# Mutations in a minibinder against a MEKHLA domain-containing protein

The target was a MEKHLA domain-containing protein.

Target sequence: MEASRPSARSAPDLRTDRDYFALLTGSHARVVGTPLVPEGRDAAWLYEEAPYPVLAHDGAADPCFVYANRAAQTCFEYGWDEFVGLPSRLSAEAPERADRQRLLDAVTRDGFIRDYRGIRIAKSGRRFWIENGTVWNLVDASGVVRGQAATFSGWTDI

Starting binder sequence: SKSPIEIELDKLDQMLLAFASLYLLQIKAMKDEEAKKKFVAEKMREQLAIWFGGPGNISGFSPEAIEELREFLKRVIKFSDEEVEEVLRELS

Predicted structure:
Amino acid sequence: MEASRPSARSAPDLRTDRDYFALLTGSHARVVGTPLVPEGRDAAWLYEEAPYPVLAHDGAADPCFVYANRAAQTCFEYGWDEFVGLPSRLSAEAPERADRQRLLDAVTRDGFIRDYRGIRIAKSGRRFWIENGTVWNLVDASGVVRGQAATFSGWTDI
Amino acid sequence: SKSPIEIELDKLDQMLLAFASLYLLQIKAMKDEEAKKKFVAEKMREQLAIWFGGPGNISGFSPEAIEELREFLKRVIKFSDEEVEEVLRELS
Repeated sequence: MEASRPSARSAPDLRTDRDYFALLTGSHARVVGTPLVPEGRDAAWLYEEAPYPVLAHDGAADPCFVYANRAAQTCFEYGWDEFVGLPSRLSAEAPERADRQRLLDAVTRDGFIRDYRGIRIAKSGRRFWIENGTVWNLVDASGVVRGQAATFSGWTDI
Repeated sequence: SKSPIEIELDKLDQMLLAFASLYLLQIKAMKDEEAKKKFVAEKMREQLAIWFGGPGNISGFSPEAIEELREFLKRVIKFSDEEVEEVLRELS
């Protein structure tokens, strides 16, 4: 039987990766100024138990998702293997014109978006509003932007 | 249903938010204005190609879309009027 062991260069599984968890939470604390997770919670809790969606994409010009916790997977109807590698721009609709300037002003002023509101598209085509979203850059110790993450506390099906 | 111009502006809105999310932090840290203009033009051309297809230029855009892009370069990127027009020329 031929060995099927993945190469060392396989895409990393970030679900409970401690370094990626530190990037998510550390960047949120530095950029947004508040904790992403309750004190004492670890990578496994954020992935498996957190009741709020957390998702992130890489920093490529056409970014792809690299992380989605269980709550995000349920909300968007993608499992981990479907979510990772999905182009992030395909899951969203354009903001309403009235909201565009507000979102641009927030990014310009703060370097991140708080109180994001927008329409997202699940795997089935189901459209839903995200409310109270926060979007922040994932900046590593070298100052390199590695991607962007989002979390939100509420959503409403359309 | 949405008009072709409304669809164009919706897509541009999404693209400009994506651009800001990807690059604004880095752009604000740049001190060399010539390098900043080149960086913005290069990254904007790349985003235009991703979202609108083709070679990443604005030659087919409505006047409304050109004005939206001009305002973004002026108000968000903080380019002078001359720098804005230079970048738009590069994207033409």

All structures and binding outcomes here were predicted by computation, and none was measured.

## Phe14, Arg50 and Tyr76

With phenylalanine in place of Gln14, arginine in place of Ile50 and tyrosine in place of Val76, the binder was predicted to suffer a large loss of binding. Its Gln14 had hydrogen-bonded to the backbone of target Ala92, Ile50 had rested against target Ala61, Asp62 and Arg89, and Val76 had grazed target Thr108. The variant could not be placed reliably on the target, and no single mutation could be blamed.

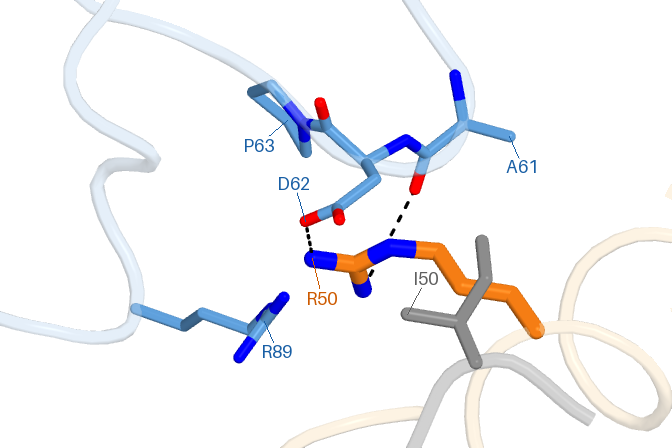
Arginine in place of binder Ile50 near target Ala61, Asp62, Pro63 and Arg89, with the old side chain gray, the new one orange and target residues blue. These views use one predicted model apiece and draw its polar contacts as dashes; the text follows the consensus of the predictions, so the two can differ.

## Phe21

With phenylalanine in place of Ser21, in the binder's first helix, the modelled interface was plausibly more stable. Serine had offered a hydrogen bond to target Gln148, whereas the ring packed against target Val107, Ile113, Val135, Asn137 and Gln148. Burying this partly hydrophobic surface probably outweighed the lost bond. The variant became the parent sequence.

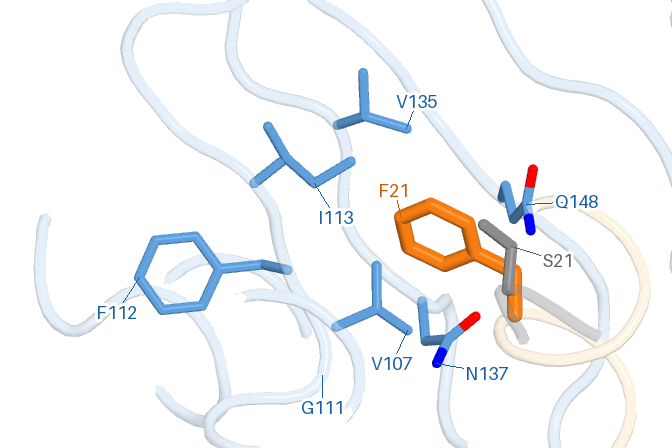
Phenylalanine in place of binder Ser21, with target Val107, Ile113, Val135, Asn137 and Gln148.

## Phe9, Lys10 and Arg28

For phenylalanine in place of Leu9, lysine in place of Asp10 and arginine in place of Lys28, the expected binding was far weaker than the parent's. Binder position 9 still lay against target Arg97, and position 28 added a backbone hydrogen bond with target Val107 to that with Thr108, but position 10 loosened from target Ala94. Reversing a negative charge near the target's arginines may have hurt, although that mutation was not isolated.

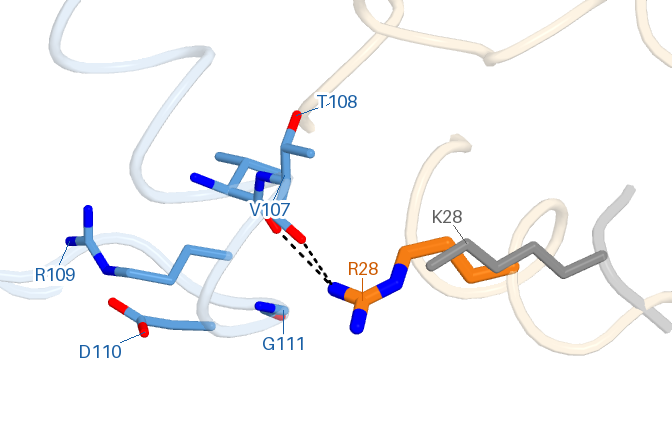
Arginine in place of binder Lys28, beside target Val107, Thr108 and Gly111.

## Trp17

Tryptophan in place of Leu17 brought a large predicted loss of binding. The leucine had fitted against Leu103 and Leu104 in a target helix; tryptophan met target Pro95, Arg100, Leu103 and Tyr116. The binder shifted, and its Leu9, Asp10 and Asp13 lost packing contacts, suggesting that the indole was too bulky for the original arrangement.

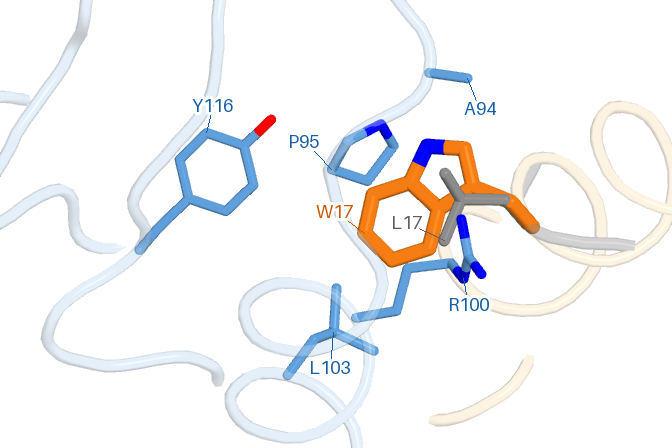
Tryptophan in place of binder Leu17, with the old binder laid onto the new pose, near target Pro95, Arg100, Leu103 and Tyr116.

## Met68

Methionine in place of Glu68, in the binder's third helix, left the computed interface plausibly less stable. Glutamate had formed salt bridges with target Arg97 and Arg100, while the uncharged methionine only brushed Arg97. Binder Asp13 also lost its bridge to Arg97, so weaker charge pairing was the likely cause.

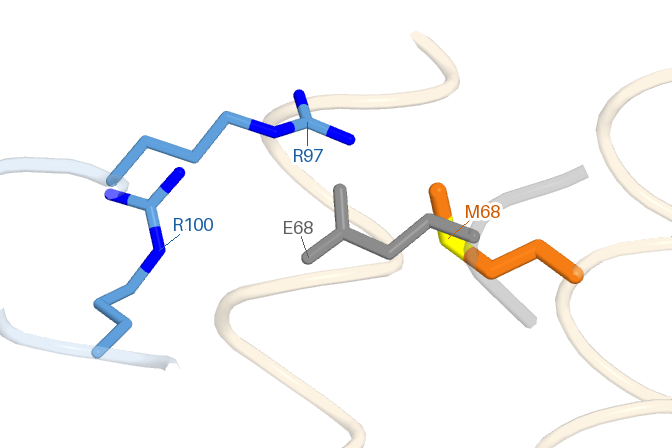
Methionine in place of binder Glu68, with target Arg97 and Arg100.

## Met14

The variant with methionine in place of Gln14 was expected to bind more strongly than the parent. There, glutamine had packed against target Ala94 alone; methionine lay along the target loop at Ala92, Glu93 and Ala94. A flexible, nonpolar chain probably followed this loop more closely. The variant became the parent sequence, retaining Phe21.

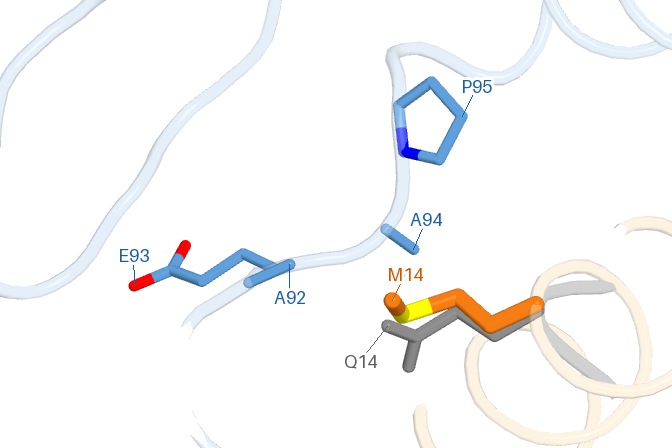
Methionine in place of binder Gln14, along target Ala92, Glu93, Ala94 and Pro95.

## Tyr51

Tyrosine in place of Trp51, in the binder's second helix, left predicted binding essentially unchanged. Both rings packed against target Arg89, and either flat aromatic face apparently suited the arginine side chain. The parent sequence was kept.

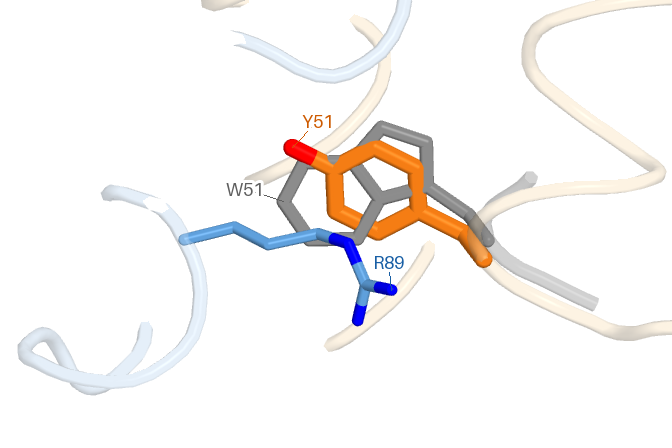
Tyrosine in place of binder Trp51, beside target Arg89.

## Trp18

After tryptophan was put in place of Ala18, the modelled interface was plausibly much less stable. Alanine had made no consistent contact, and the indole reached target Pro63, Ser88 and Arg89. Meanwhile, binder Leu17 and Ala20 lost packing, and Phe21 lost a backbone hydrogen bond to target Asn137. In this sequence, the ring seemed to find room at its neighbors' expense.

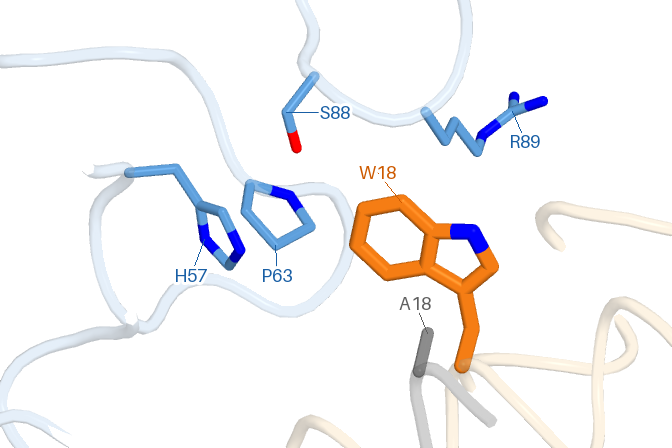
Tryptophan in place of binder Ala18, with target His57, Pro63, Ser88 and Arg89.

## Asp23

With aspartate in place of Tyr23, binding was expected to be weaker than the parent's. Tyrosine had only skimmed target Ala61, and aspartate made no lasting contact, so the contacts explained little. Aspartate's low helix propensity may have unsettled the binder's first helix.

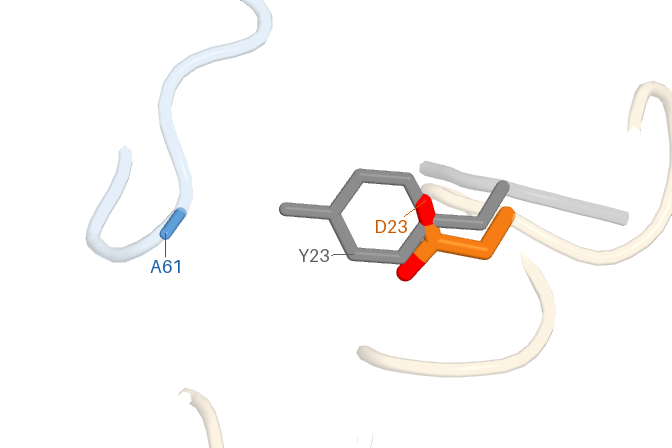
Aspartate in place of binder Tyr23, near target Ala61.

## Ala16

Alanine in place of Leu16 produced no appreciable change in predicted binding. Leucine had made only glancing contact with target Leu104, and alanine packed against it, amid gains and losses elsewhere. A large side chain seemed unnecessary here, and the parent sequence stayed.

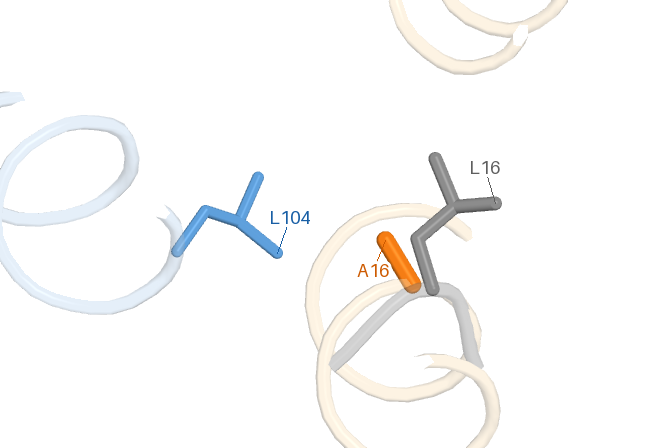
Alanine in place of binder Leu16, beside target Leu104.

## Trp18, Lys22 and Tyr51

With tryptophan in place of Ala18, lysine in place of Leu22 and tyrosine in place of Trp51, the modelled interface was plausibly more stable. Binder Trp18 now lay against His57, Val135 and Gln148 on the target's strands. Lys22 packed against target Ala61 and Pro63, where leucine had met Gly59, and Tyr51 kept the contact with target Arg89.

Alone, Trp18 had been strongly unfavorable and Tyr51 neutral. The accompanying mutations may have let the indole settle on a more suitable surface, but Lys22 was never tried alone, and the gain belonged to the combination. All three were carried into the parent sequence.

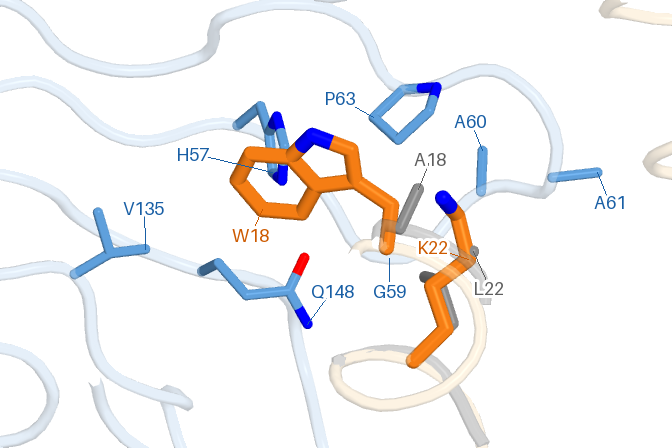
Lysine in place of binder Leu22 and tryptophan in place of Ala18, with target His57, Gly59, Ala61, Pro63, Val135 and Gln148.

## Thr21

For threonine in place of Phe21, the expected binding fell far below the parent's. The ring had contacted target Val107, Phe112, Ile113, Val135, Trp136 and Gln148. Threonine preserved only the packing on Ile113 and the backbone hydrogen bond to target Asn137, and binder Trp18 lost contact with target His57 and Gln148. Like serine, threonine was probably too small and polar for this site.

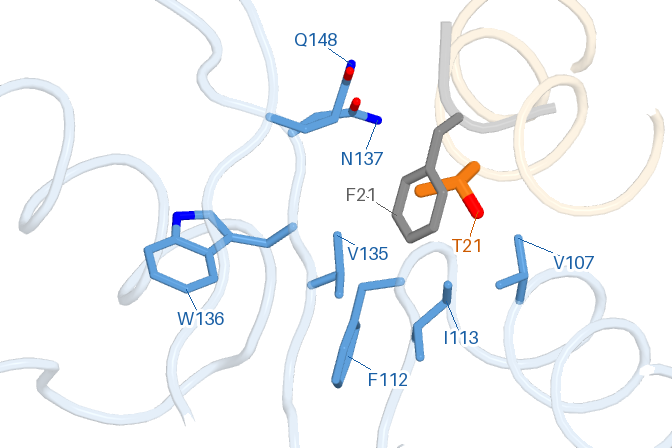
Threonine in place of binder Phe21, with target Val107, Phe112, Ile113, Val135, Trp136, Asn137 and Gln148.

## Leu20

Leucine in place of Ala20 gave no real change in predicted binding. It turned light contact with target Leu104 and Val107 into packing, but binder Val76 lost its contact with Leu104. The two effects may have cancelled, and the mutation was not retained.

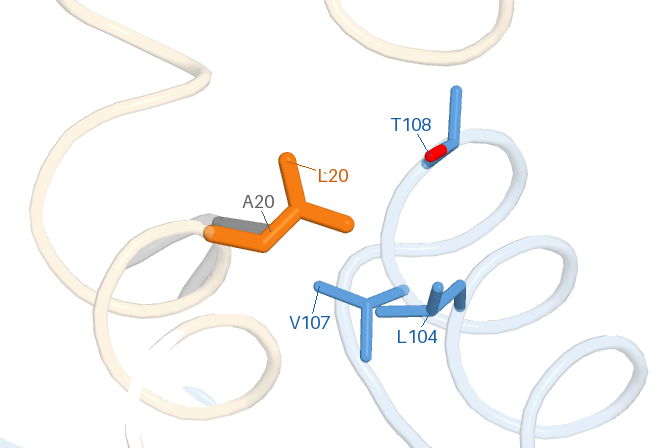
Leucine in place of binder Ala20, with target Leu104, Val107 and Thr108.

## Ile24

With isoleucine in place of Leu24, the computed interface was plausibly as stable as before. Both isomers rested on target Thr108, which appeared indifferent to where the aliphatic chain branched. The parent sequence kept leucine.

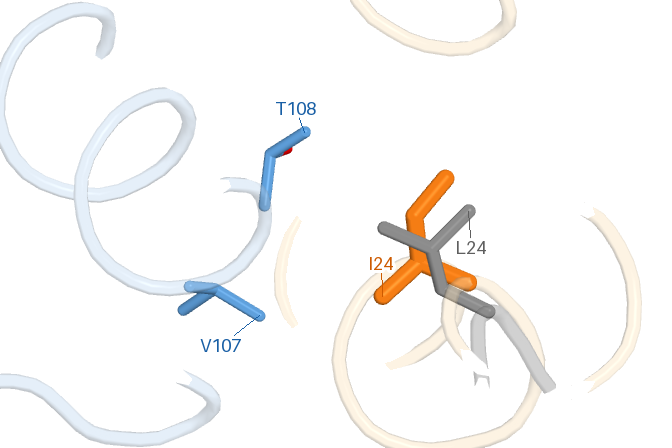
Isoleucine in place of binder Leu24, beside target Val107 and Thr108.

## Thr22

The variant with threonine in place of Lys22 was expected to bind much more weakly than the parent. Lysine had stretched along target Ala61 and Pro63, whereas threonine only grazed target Gln148, and binder Glu46 also lost contact with Ala61. Since lysine had shown no salt bridge to the target, its reach probably mattered more than its charge.

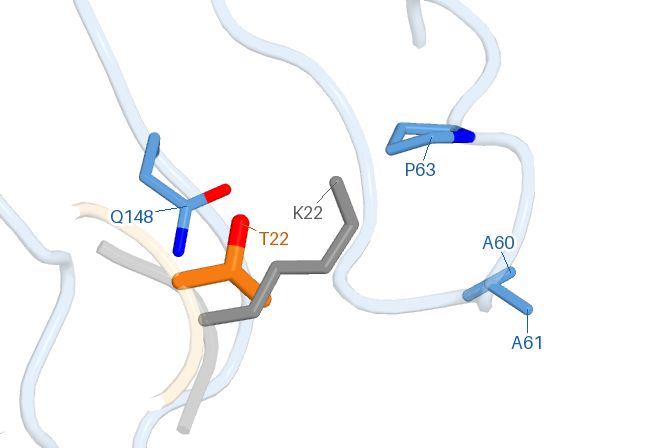
Threonine in place of binder Lys22, with target Ala60, Ala61, Pro63 and Gln148.

## Ala13, Phe18 and Phe68

Alanine in place of Asp13, phenylalanine in place of Trp18 and phenylalanine in place of Glu68 together caused a large predicted loss of binding. Binder positions 13 and 68 packed against target Arg100 but gave up their salt bridges, and Phe18 met target Pro63 instead of His57, Val135 and Gln148. Lost charge pairing and lost strand packing could both have contributed, and their shares could not be separated.

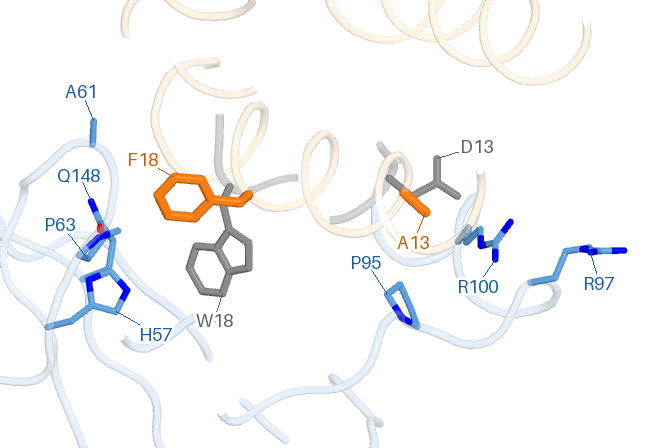
Phenylalanine in place of binder Trp18 and alanine in place of Asp13, with target His57, Pro63, Arg97, Arg100 and Gln148.

## The resulting design

The best design carried Met14, Trp18, Phe21, Lys22 and Tyr51. Its interface was modelled with confidence, and its predicted binding was far stronger than that of the starting sequence.

Final binder sequence: SKSPIEIELDKLDMMLLWFAFKYLLQIKAMKDEEAKKKFVAEKMREQLAIYFGGPGNISGFSPEAIEELREFLKRVIKFSDEEVEEVLRELS

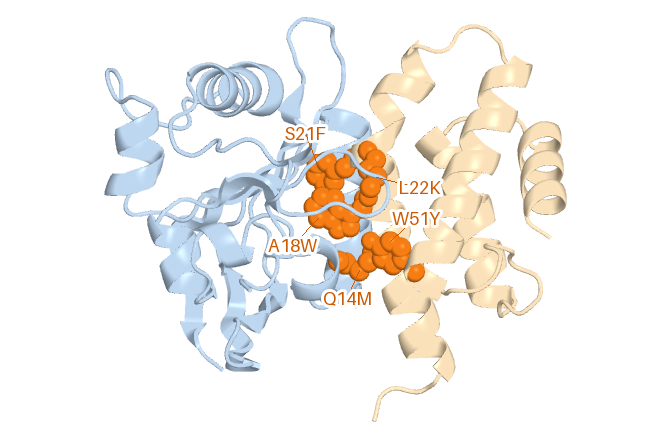
The whole final complex, with the target pale blue, the binder pale orange and side chains that differ from the start as orange spheres.

## What this target wants from a binder

The predictions favored an interface carried mainly by the binder's first helix. Position 21 called for a large hydrophobic ring against target Val107, Ile113 and Val135, position 17 for leucine against target Leu103 and Leu104, and position 14 for flexible methionine along the target loop around Ala94. Tryptophan at 18 was favored only alongside Lys22 and Tyr51, when it lay on the target's strands and the long lysine covered target Ala61 and Pro63.

The predictions also favored negative charge facing target Arg97 and Arg100. The evidence was most direct for binder Glu68; Asp10 and Asp13 formed salt bridges too, but were mutated only in combinations. Binder positions 16, 20 and 24 tolerated the aliphatic exchanges tried, and position 51 accepted either tryptophan or tyrosine.

The computed results argued against small polar residues at binder position 21, threonine at 22, tryptophan at 17, aspartate at 23, tryptophan introduced alone at 18, and removal of the carboxylates facing the target's arginines.